The target is a TonB C-terminal domain-containing protein from Chitinophagaceae.

Target sequence: MITLSSVTLAQKDTTIQSTADSIFQKVDLEAAFPGGNAGWRKYLENNLNAEVPAVNGARPRTYTVIIQFIVDTSGNLSDFKALTNHGFGMEQEVTRVIIKGPKWEPAIHNGRKVKAFRKQPVTFQVNRE

Starting nanobody, numbered sequentially along the chain: QVQLVESGGGLVQAGGSLRLSCGASGTIFRIKSMGWYRQASGKQRELVASITSDGNTNYADSVKGRFTISRDNAKNTVYLQMNSLKPEDTAVYYCKASAFSDTTAYLYWGQGTQVTVSS

Structure prediction before any mutation:
Amino acid sequence: MITLSSVTLAQKDTTIQSTADSIFQKVDLEAAFPGGNAGWRKYLENNLNAEVPAVNGARPRTYTVIIQFIVDTSGNLSDFKALTNHGFGMEQEVTRVIIKGPKWEPAIHNGRKVKAFRKQPVTFQVNRE
Amino acid sequence: QVQLVESGGGLVQAGGSLRLSCGASGTIFRIKSMGWYRQASGKQRELVASITSDGNTNYADSVKGRFTISRDNAKNTVYLQMNSLKPEDTAVYYCKASAFSDTTAYLYWGQGTQVTVSS
């Protein structure tokens, strides 16, 4: 039995702390950019520098960058991690754009907002004619 | 598949002018920006000029006042008027176009057109 006193935490207590620290990987409704896919698409169109890979010497091909981050119950983003390493500045550019953006709508699980991972792909297609 | 086709390159004496054109054809999404990069022998490719669909332009300092970029959105065509040409403008000029579809950023390049400025 953990007392609030010993941990100072007992009342506010281990159960609350446990729940607050839980980060969901699978949820009923994933965290989403404001306005959903349409909002995300418009945001990327206006803010992503599509030229980054080519200017940095990337060969013509399709590159899919995946950035993982956490969206908390208030919509704040944290713990950004690139899950791909294509290089040529792509991971940095996608991360920059996500950080620059607005808060996200939190994930929903069992009718409640939850803290959850989000893996966000962004694709650069470098073409040569 | 989008294809960019350049024209208008060639040999010109210093002080002369050339007009480059580049048209985009194929499956067309919303083309956000078009423009020109150039690459002189032994050097890295550098921006010359770009123009967005709403008309915002950007020029390299080395060409400001001499080059003018314009575009015809209906034809997905970009033009580069190059006046007061100098030998240091000699390069292969590449058309570029950037576009979005869904969450994919697309960048397209032309095959390039040679501009040679003799003294």

All structures and binding outcomes here were predicted by computation, and none was measured.

Round 1 made the nanobody edit Arg30His in CDR1, and predicted binding was weaker. Arg30 had only grazed Glu45 on a target helix, and the variant could not be placed reliably. Histidine is shorter and mostly uncharged, so it may have lost an attraction to that glutamate. The starting design remained the parent sequence.

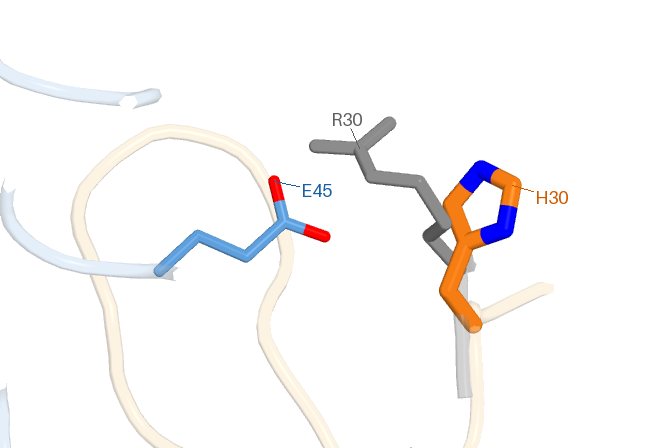
Arg30His near target Glu45, with the old side chain in gray, the new one in orange and target residues in blue. Dashes in these pictures mark polar contacts in a single prediction; only those that persist from model to model count as bonds in the text.

Round 2 combined Ser33Arg in CDR1 with Leu107Tyr in CDR3 and ranked worse. Ser33 had made no consistent contact. Leu107 had rested against target Glu51 while its backbone hydrogen-bonded to Gln125 and Asn127 on a target strand. With no dependable model of the variant, neither edit could be singled out, and both were dropped.

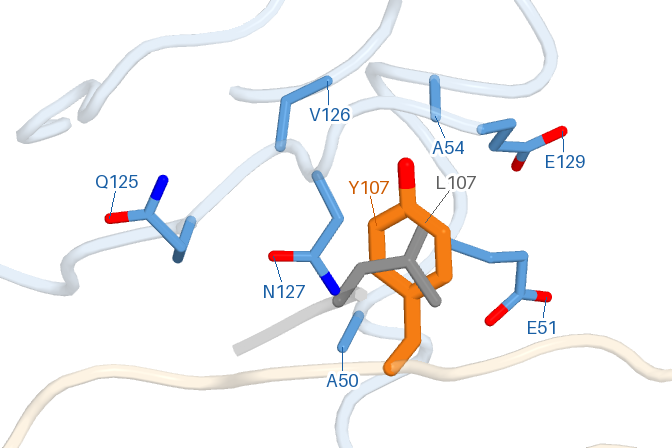
Leu107Tyr among target Ala50, Glu51, Ala54 and Gln125 to Asn127.

In round 3, Ser98Trp in CDR3 was expected to hurt binding and was not kept. The small serine had just brushed Ala50 in a target loop. How the much larger tryptophan would sit in this parent sequence was unresolved, so the contacts offered no explanation.

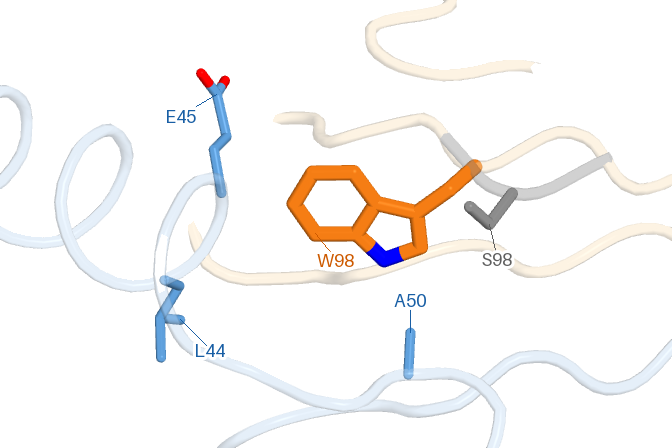
Ser98Trp beside target Leu44, Glu45 and Ala50.

With Thr103Pro in round 4, predicted affinity fell. Thr103, in CDR3, had leaned on the target's Leu44, and the variant's placement was uncertain. Proline restricts the backbone and lacks an amide hydrogen, which may have disfavored the loop shape needed here. The parent sequence stayed unchanged.

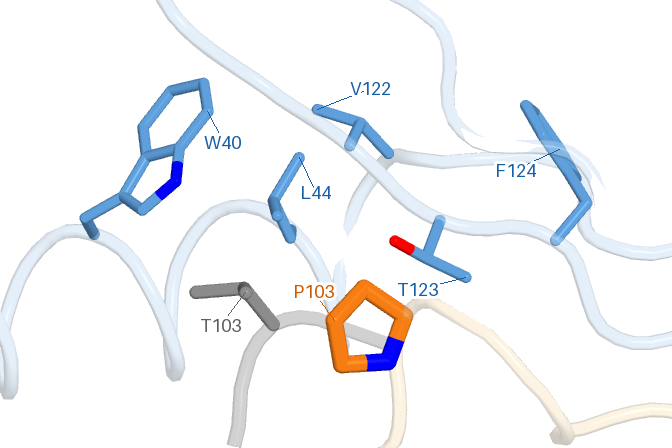
Thr103Pro laid onto the earlier design's pose, near target Trp40, Leu44 and Val122 to Phe124.

Round 5 introduced Phe29Ser, Ala105Phe and Leu107Phe, and predicted binding was stronger. Position 29, in CDR1, had no lasting target contact before or after. The side chain of Ala105 had reached only target Ala50, whereas Phe105 also met Leu44, Glu45, Leu48, Val122 and Phe124, a largely hydrophobic patch between helix and strand. Its backbone bonds to target Thr123 and Gln125 survived. Phe107 added target Ala54 to its Glu51 contact and stayed paired with the strand, though one hydrogen bond to Asn127 went.

Nearby, the nanobody's Phe100 traded target Leu44 and Leu48 for Arg41, Thr103 left Leu44, and framework Trp109 gained target Val55. Burying more nonpolar surface could have helped, but no edit was isolated. All three entered the parent sequence.

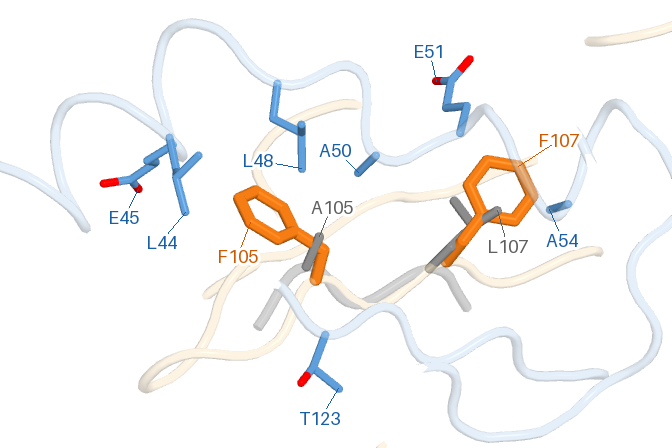
Ala105Phe and Leu107Phe with target Leu44, Glu45, Leu48, Ala50, Glu51, Ala54 and Thr123.

The round 6 pair, Asp102Asn and Phe107Ile, ranked far worse and was discarded. Asp102, in CDR3, had lightly touched target Arg41, while Phe107 had covered target Glu51 and Ala54. The variant had no trustworthy bound structure. Isoleucine branches close to the backbone and may have fitted poorly, but its effect could not be separated from that of Asn102.

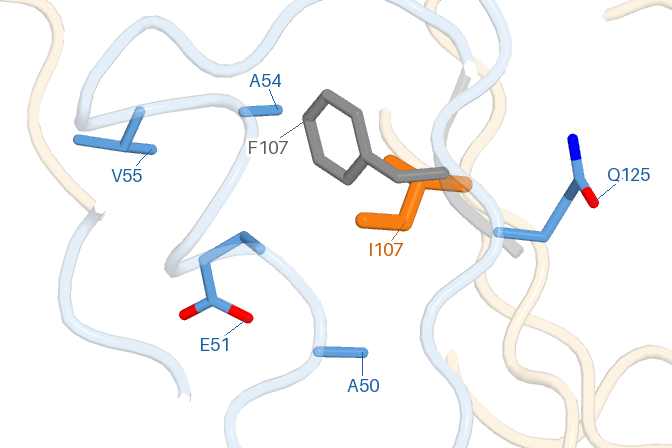
Phe107Ile near target Ala50, Glu51, Ala54, Val55 and Gln125.

Round 7 tried Phe105Ala, Tyr106Leu and Phe107Leu, and predicted affinity was about unchanged. Ala105 retained only Ala50 and Phe124 of the target patch, Leu107 lost target Ala54, and Leu106 lay against target Gln125 as the tyrosine had. The backbone pairing held and regained its extra bond to Asn127. The nanobody's Phe100 moved from target Arg41 back to Leu44 and Leu48, and Lys32 hydrogen-bonded to target Asn46.

These shifts may have compensated for the smaller side chains, so the two phenylalanines did not appear indispensable. The parent sequence nevertheless kept them, along with Tyr106.

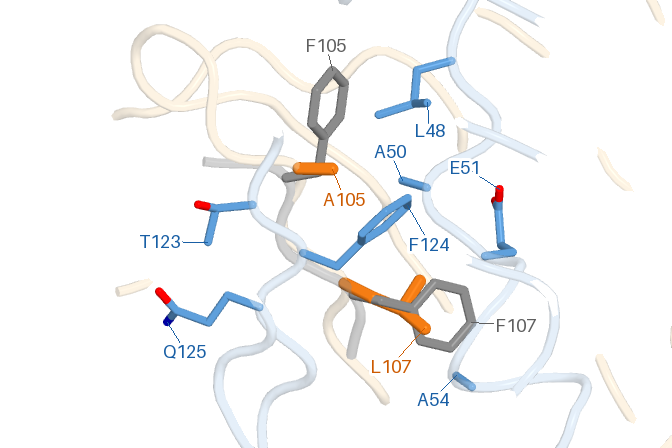
Phe105Ala and Phe107Leu with target Leu48, Ala50, Glu51, Ala54 and Thr123 to Gln125.

Lys32Arg and Thr104Asn, in round 8, made predicted binding much weaker. Lys32 in CDR1 had formed a salt bridge with target Glu45, and Thr104 in CDR3 had sat against target Thr123. Arginine keeps the charge but changes its geometry, and asparagine favors strand conformations less than threonine does. Either might have mattered, but the complex was too uncertain to tell, and neither was retained.

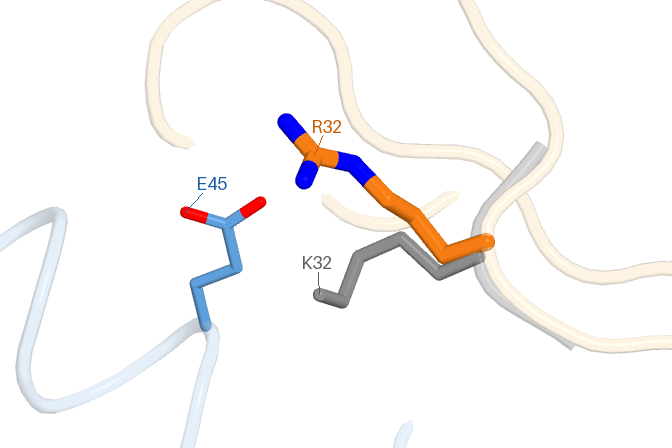
Lys32Arg laid onto the earlier design's pose, beside target Glu45.

Round 9 returned to Ser98Trp, which this time ranked far better. Ser98 had no persistent contact in this parent sequence, whereas the tryptophan lay against target Ala50 and Glu51. The nanobody's Phe100 regained target Leu44, and Trp109 let go of Val55. The broad ring probably covered surface that serine left open. Given round 3, the benefit seemed to depend on the round 5 edits, perhaps because they repositioned CDR3. Trp98 was carried forward.

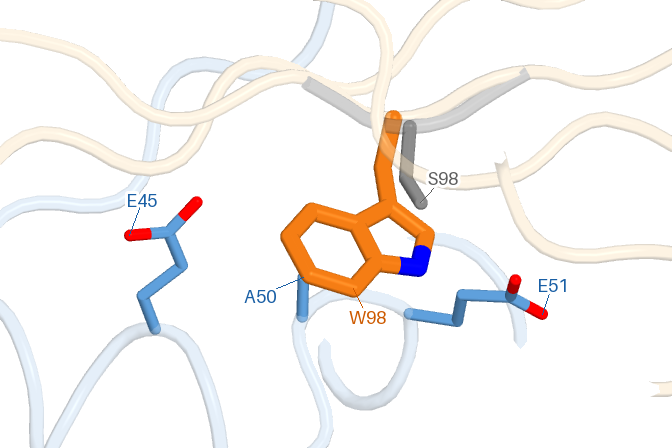
Ser98Trp beside target Glu45, Ala50 and Glu51.

Predicted affinity fell sharply with Asp102Lys in round 10. Asp102 had held no regular target contact, and the variant could not be positioned with confidence. A positive charge near target Arg41 might have been unfavorable in this version of the loop, but no lost contact accounted for the result. The edit was set aside.

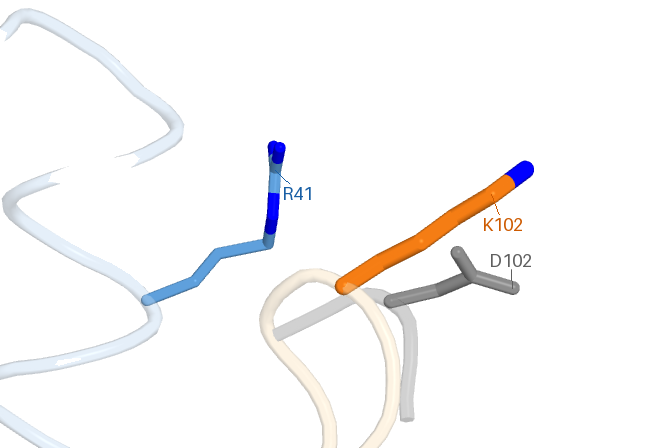
Asp102Lys near target Arg41.

In round 11, Phe107Gln was expected to hurt binding badly. Phe107 had rested on target Glu51 and Ala54 while its backbone bonded to Gln125 and Asn127. No reliable complex emerged with glutamine. Since leucine had also served here, the site probably needed a nonpolar side chain of suitable shape. The parent sequence kept Phe107.

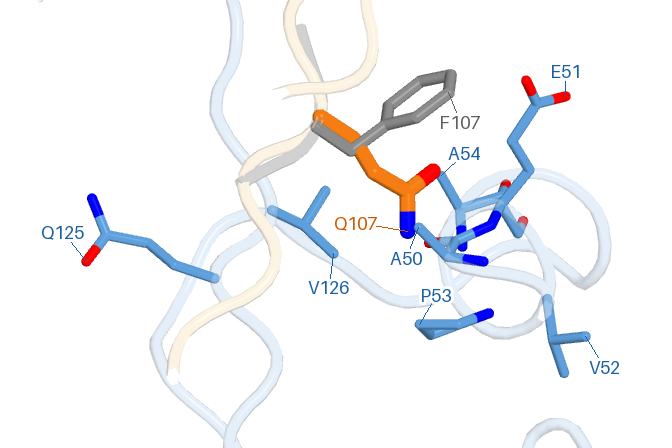
Phe107Gln laid onto the earlier design's pose, among target Ala50 to Ala54, Gln125 and Val126.

Round 12 paired Lys96Tyr with Tyr106Asn and ranked far worse. Lys96, at the base of CDR3, had made a salt bridge with target Glu51, and the tyrosine lost touch with the target. Asn106 still contacted target Gln125. Elsewhere, the nanobody's Phe100 lost target Leu44, while Thr104 gained Gln125 and Trp109 gained Val55. The missing salt bridge was the likeliest cause, although Asn106 may have contributed. Both edits were rejected.

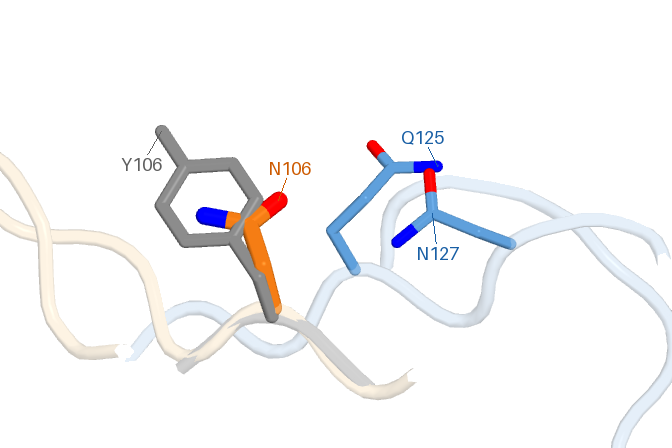
Tyr106Asn beside target Gln125 and Asn127.

For round 13, the edits were Ile28Thr in CDR1 and Ala99Arg and Asp102Lys in CDR3, and predicted binding was far weaker. None of the original residues had consistently touched the target, and the variant's pose was unresolved. Lys102 had already fared poorly in this parent sequence, so the result said little about the other two edits. None was adopted.

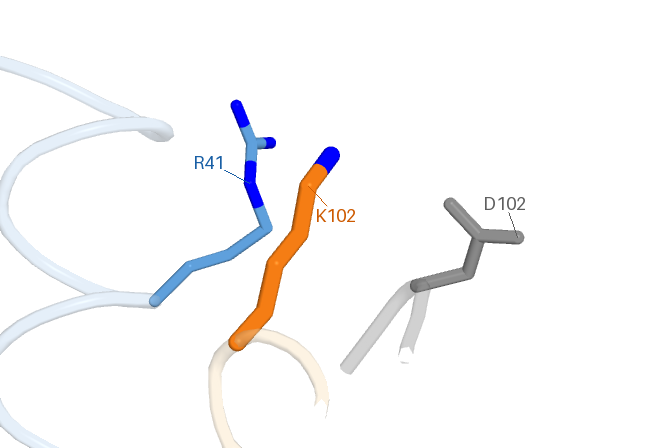
Asp102Lys laid onto the earlier design's pose, near target Arg41.

Round 14 made Phe105Tyr, Tyr106Phe and Phe107Leu, and predicted affinity dropped steeply. Phe105 had occupied the target patch around Leu44, Leu48 and Val122, Tyr106 had touched target Gln125, and Phe107 had covered target Glu51 and Ala54. The variant gave no dependable structure. Leu107 and a nonpolar residue at 106 had been tolerated in round 7, so the hydroxyl of Tyr105, in greasy surroundings, was a plausible but unproven cause. The parent sequence stood.

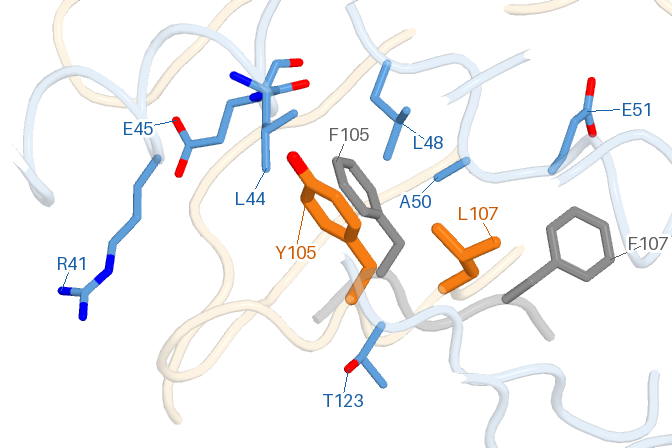
Phe105Tyr and Phe107Leu with target Arg41, Leu44, Glu45, Leu48, Ala50, Glu51 and Thr123.

In round 15, Asp102Lys together with Thr103Gly ranked better. Asp102 had been clear of the target, while Thr103 had pressed against target Arg41. Afterwards, both new residues only skimmed Arg41, and Gly103 also brushed target Thr123. The nanobody's Phe105 regained target Phe124, and Trp109 regained Val55. Lys102 alone had been strongly disfavored, so glycine apparently changed its effect, perhaps by letting the loop bend differently. Gly103 was not tested alone, and both edits joined the parent sequence.

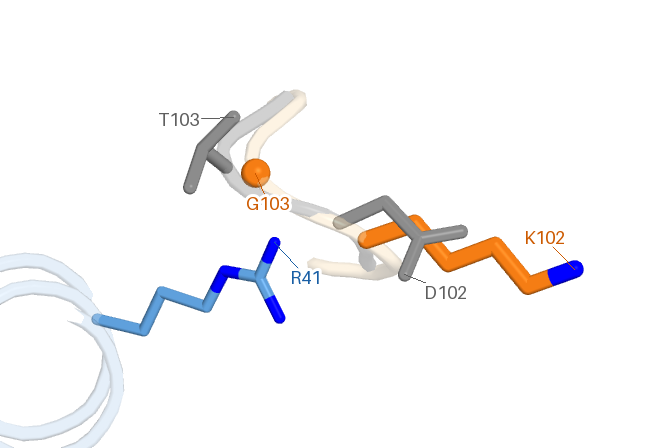
Thr103Gly and Asp102Lys near target Arg41.

Round 16 brought Ile28Thr in CDR1 and Ser53Asp in CDR2, which left predicted binding about level. Neither position engaged the target consistently, before or after. The edits were not carried forward.

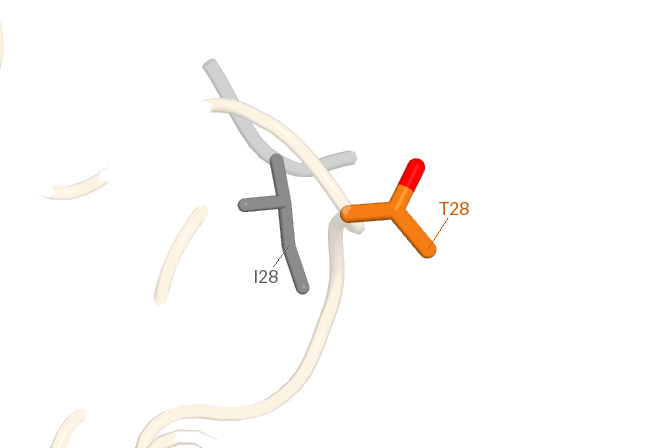
Ile28Thr, with no target residue close enough to be drawn.

Phe107Ile and Tyr108Met, in round 17, were expected to hurt binding considerably. Ile107 stayed paired with the target strand, less one bond to Asn127, but exchanged target Glu51 and Ala54 for Pro53 and Val126. Met108 only grazed target Asn127, where the tyrosine had made firm contact. The nanobody's Phe105 also lost target Glu45, and Trp109 lost Val55. Backbone pairing was apparently insufficient with a looser hold on the helices, though neither edit was isolated. Both were dropped.

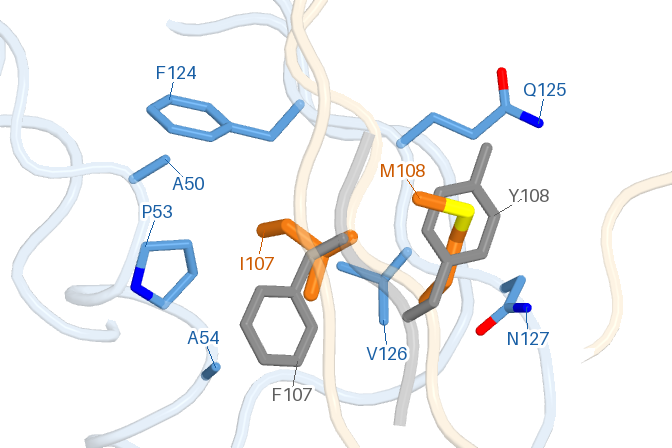
Phe107Ile and Tyr108Met with target Ala50, Pro53, Ala54 and Phe124 to Asn127.

Round 18 tested Ile28Thr alone, and it ranked far worse. Ile28 had made no sustained target contact, and the variant could not be placed reliably. The contacts explained neither this result nor why the same edit had been tolerated alongside Ser53Asp. The parent sequence kept Ile28.

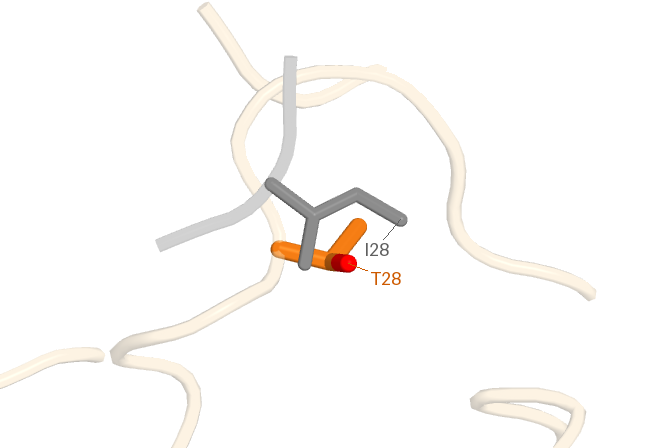
Ile28Thr laid onto the earlier design's pose, with no target residue close enough to be drawn.

The best design overall came from round 15 and carried Phe29Ser, Ser98Trp, Asp102Lys, Thr103Gly, Ala105Phe and Leu107Phe. It ranked far better than the start, and its interface was predicted with confidence.

Final sequence: QVQLVESGGGLVQAGGSLRLSCGASGTISRIKSMGWYRQASGKQRELVASITSDGNTNYADSVKGRFTISRDNAKNTVYLQMNSLKPEDTAVYYCKAWAFSKGTFYFYWGQGTQVTVSS

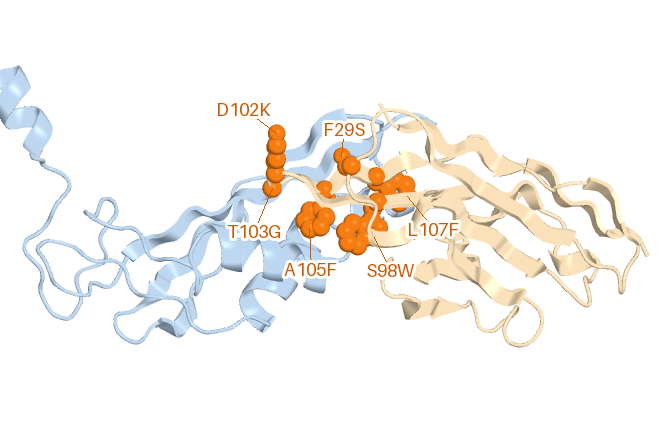
The whole final complex, with the target in pale blue, the nanobody in pale orange and side chains that differ from the start as orange spheres.

The predictions favored a CDR3 that lay along the target strand, with the backbone of nanobody residues 105 and 107 bonded to target Thr123, Gln125 and Asn127. Thr104, Tyr106 and Tyr108 rested on those same target residues. Nonpolar side chains covered the adjoining surface: Phe100 on target Arg41, Leu44 and Glu45, Phe105 in the Leu44, Leu48 and Phe124 patch, Phe107 on Glu51 and Ala54, and Trp109 on Ala54 and Val55. Alanine at 105 with leucine at 106 and 107 did about as well when tried. The clearest single predicted gain was Trp98 over target Ala50 and Glu51, and it appeared only after the round 5 edits.

Around this core, the models favored positive charges facing the target's glutamates: nanobody Lys96 with Glu51, Arg30 with Glu45 and framework Arg45 with Glu129. Hydrogen bonds from nanobody Tyr37 to target Glu51 and from Lys32 to target Asn46 completed the interface.

The predictions argued against glutamine at nanobody position 107, proline at 103, histidine at 30, threonine at 28 on its own, and lysine at 102 without glycine at 103. Isoleucine or tyrosine at 107, tyrosine at 105 and replacement of Lys32 or Lys96 were also disfavored, though only in combination with other edits.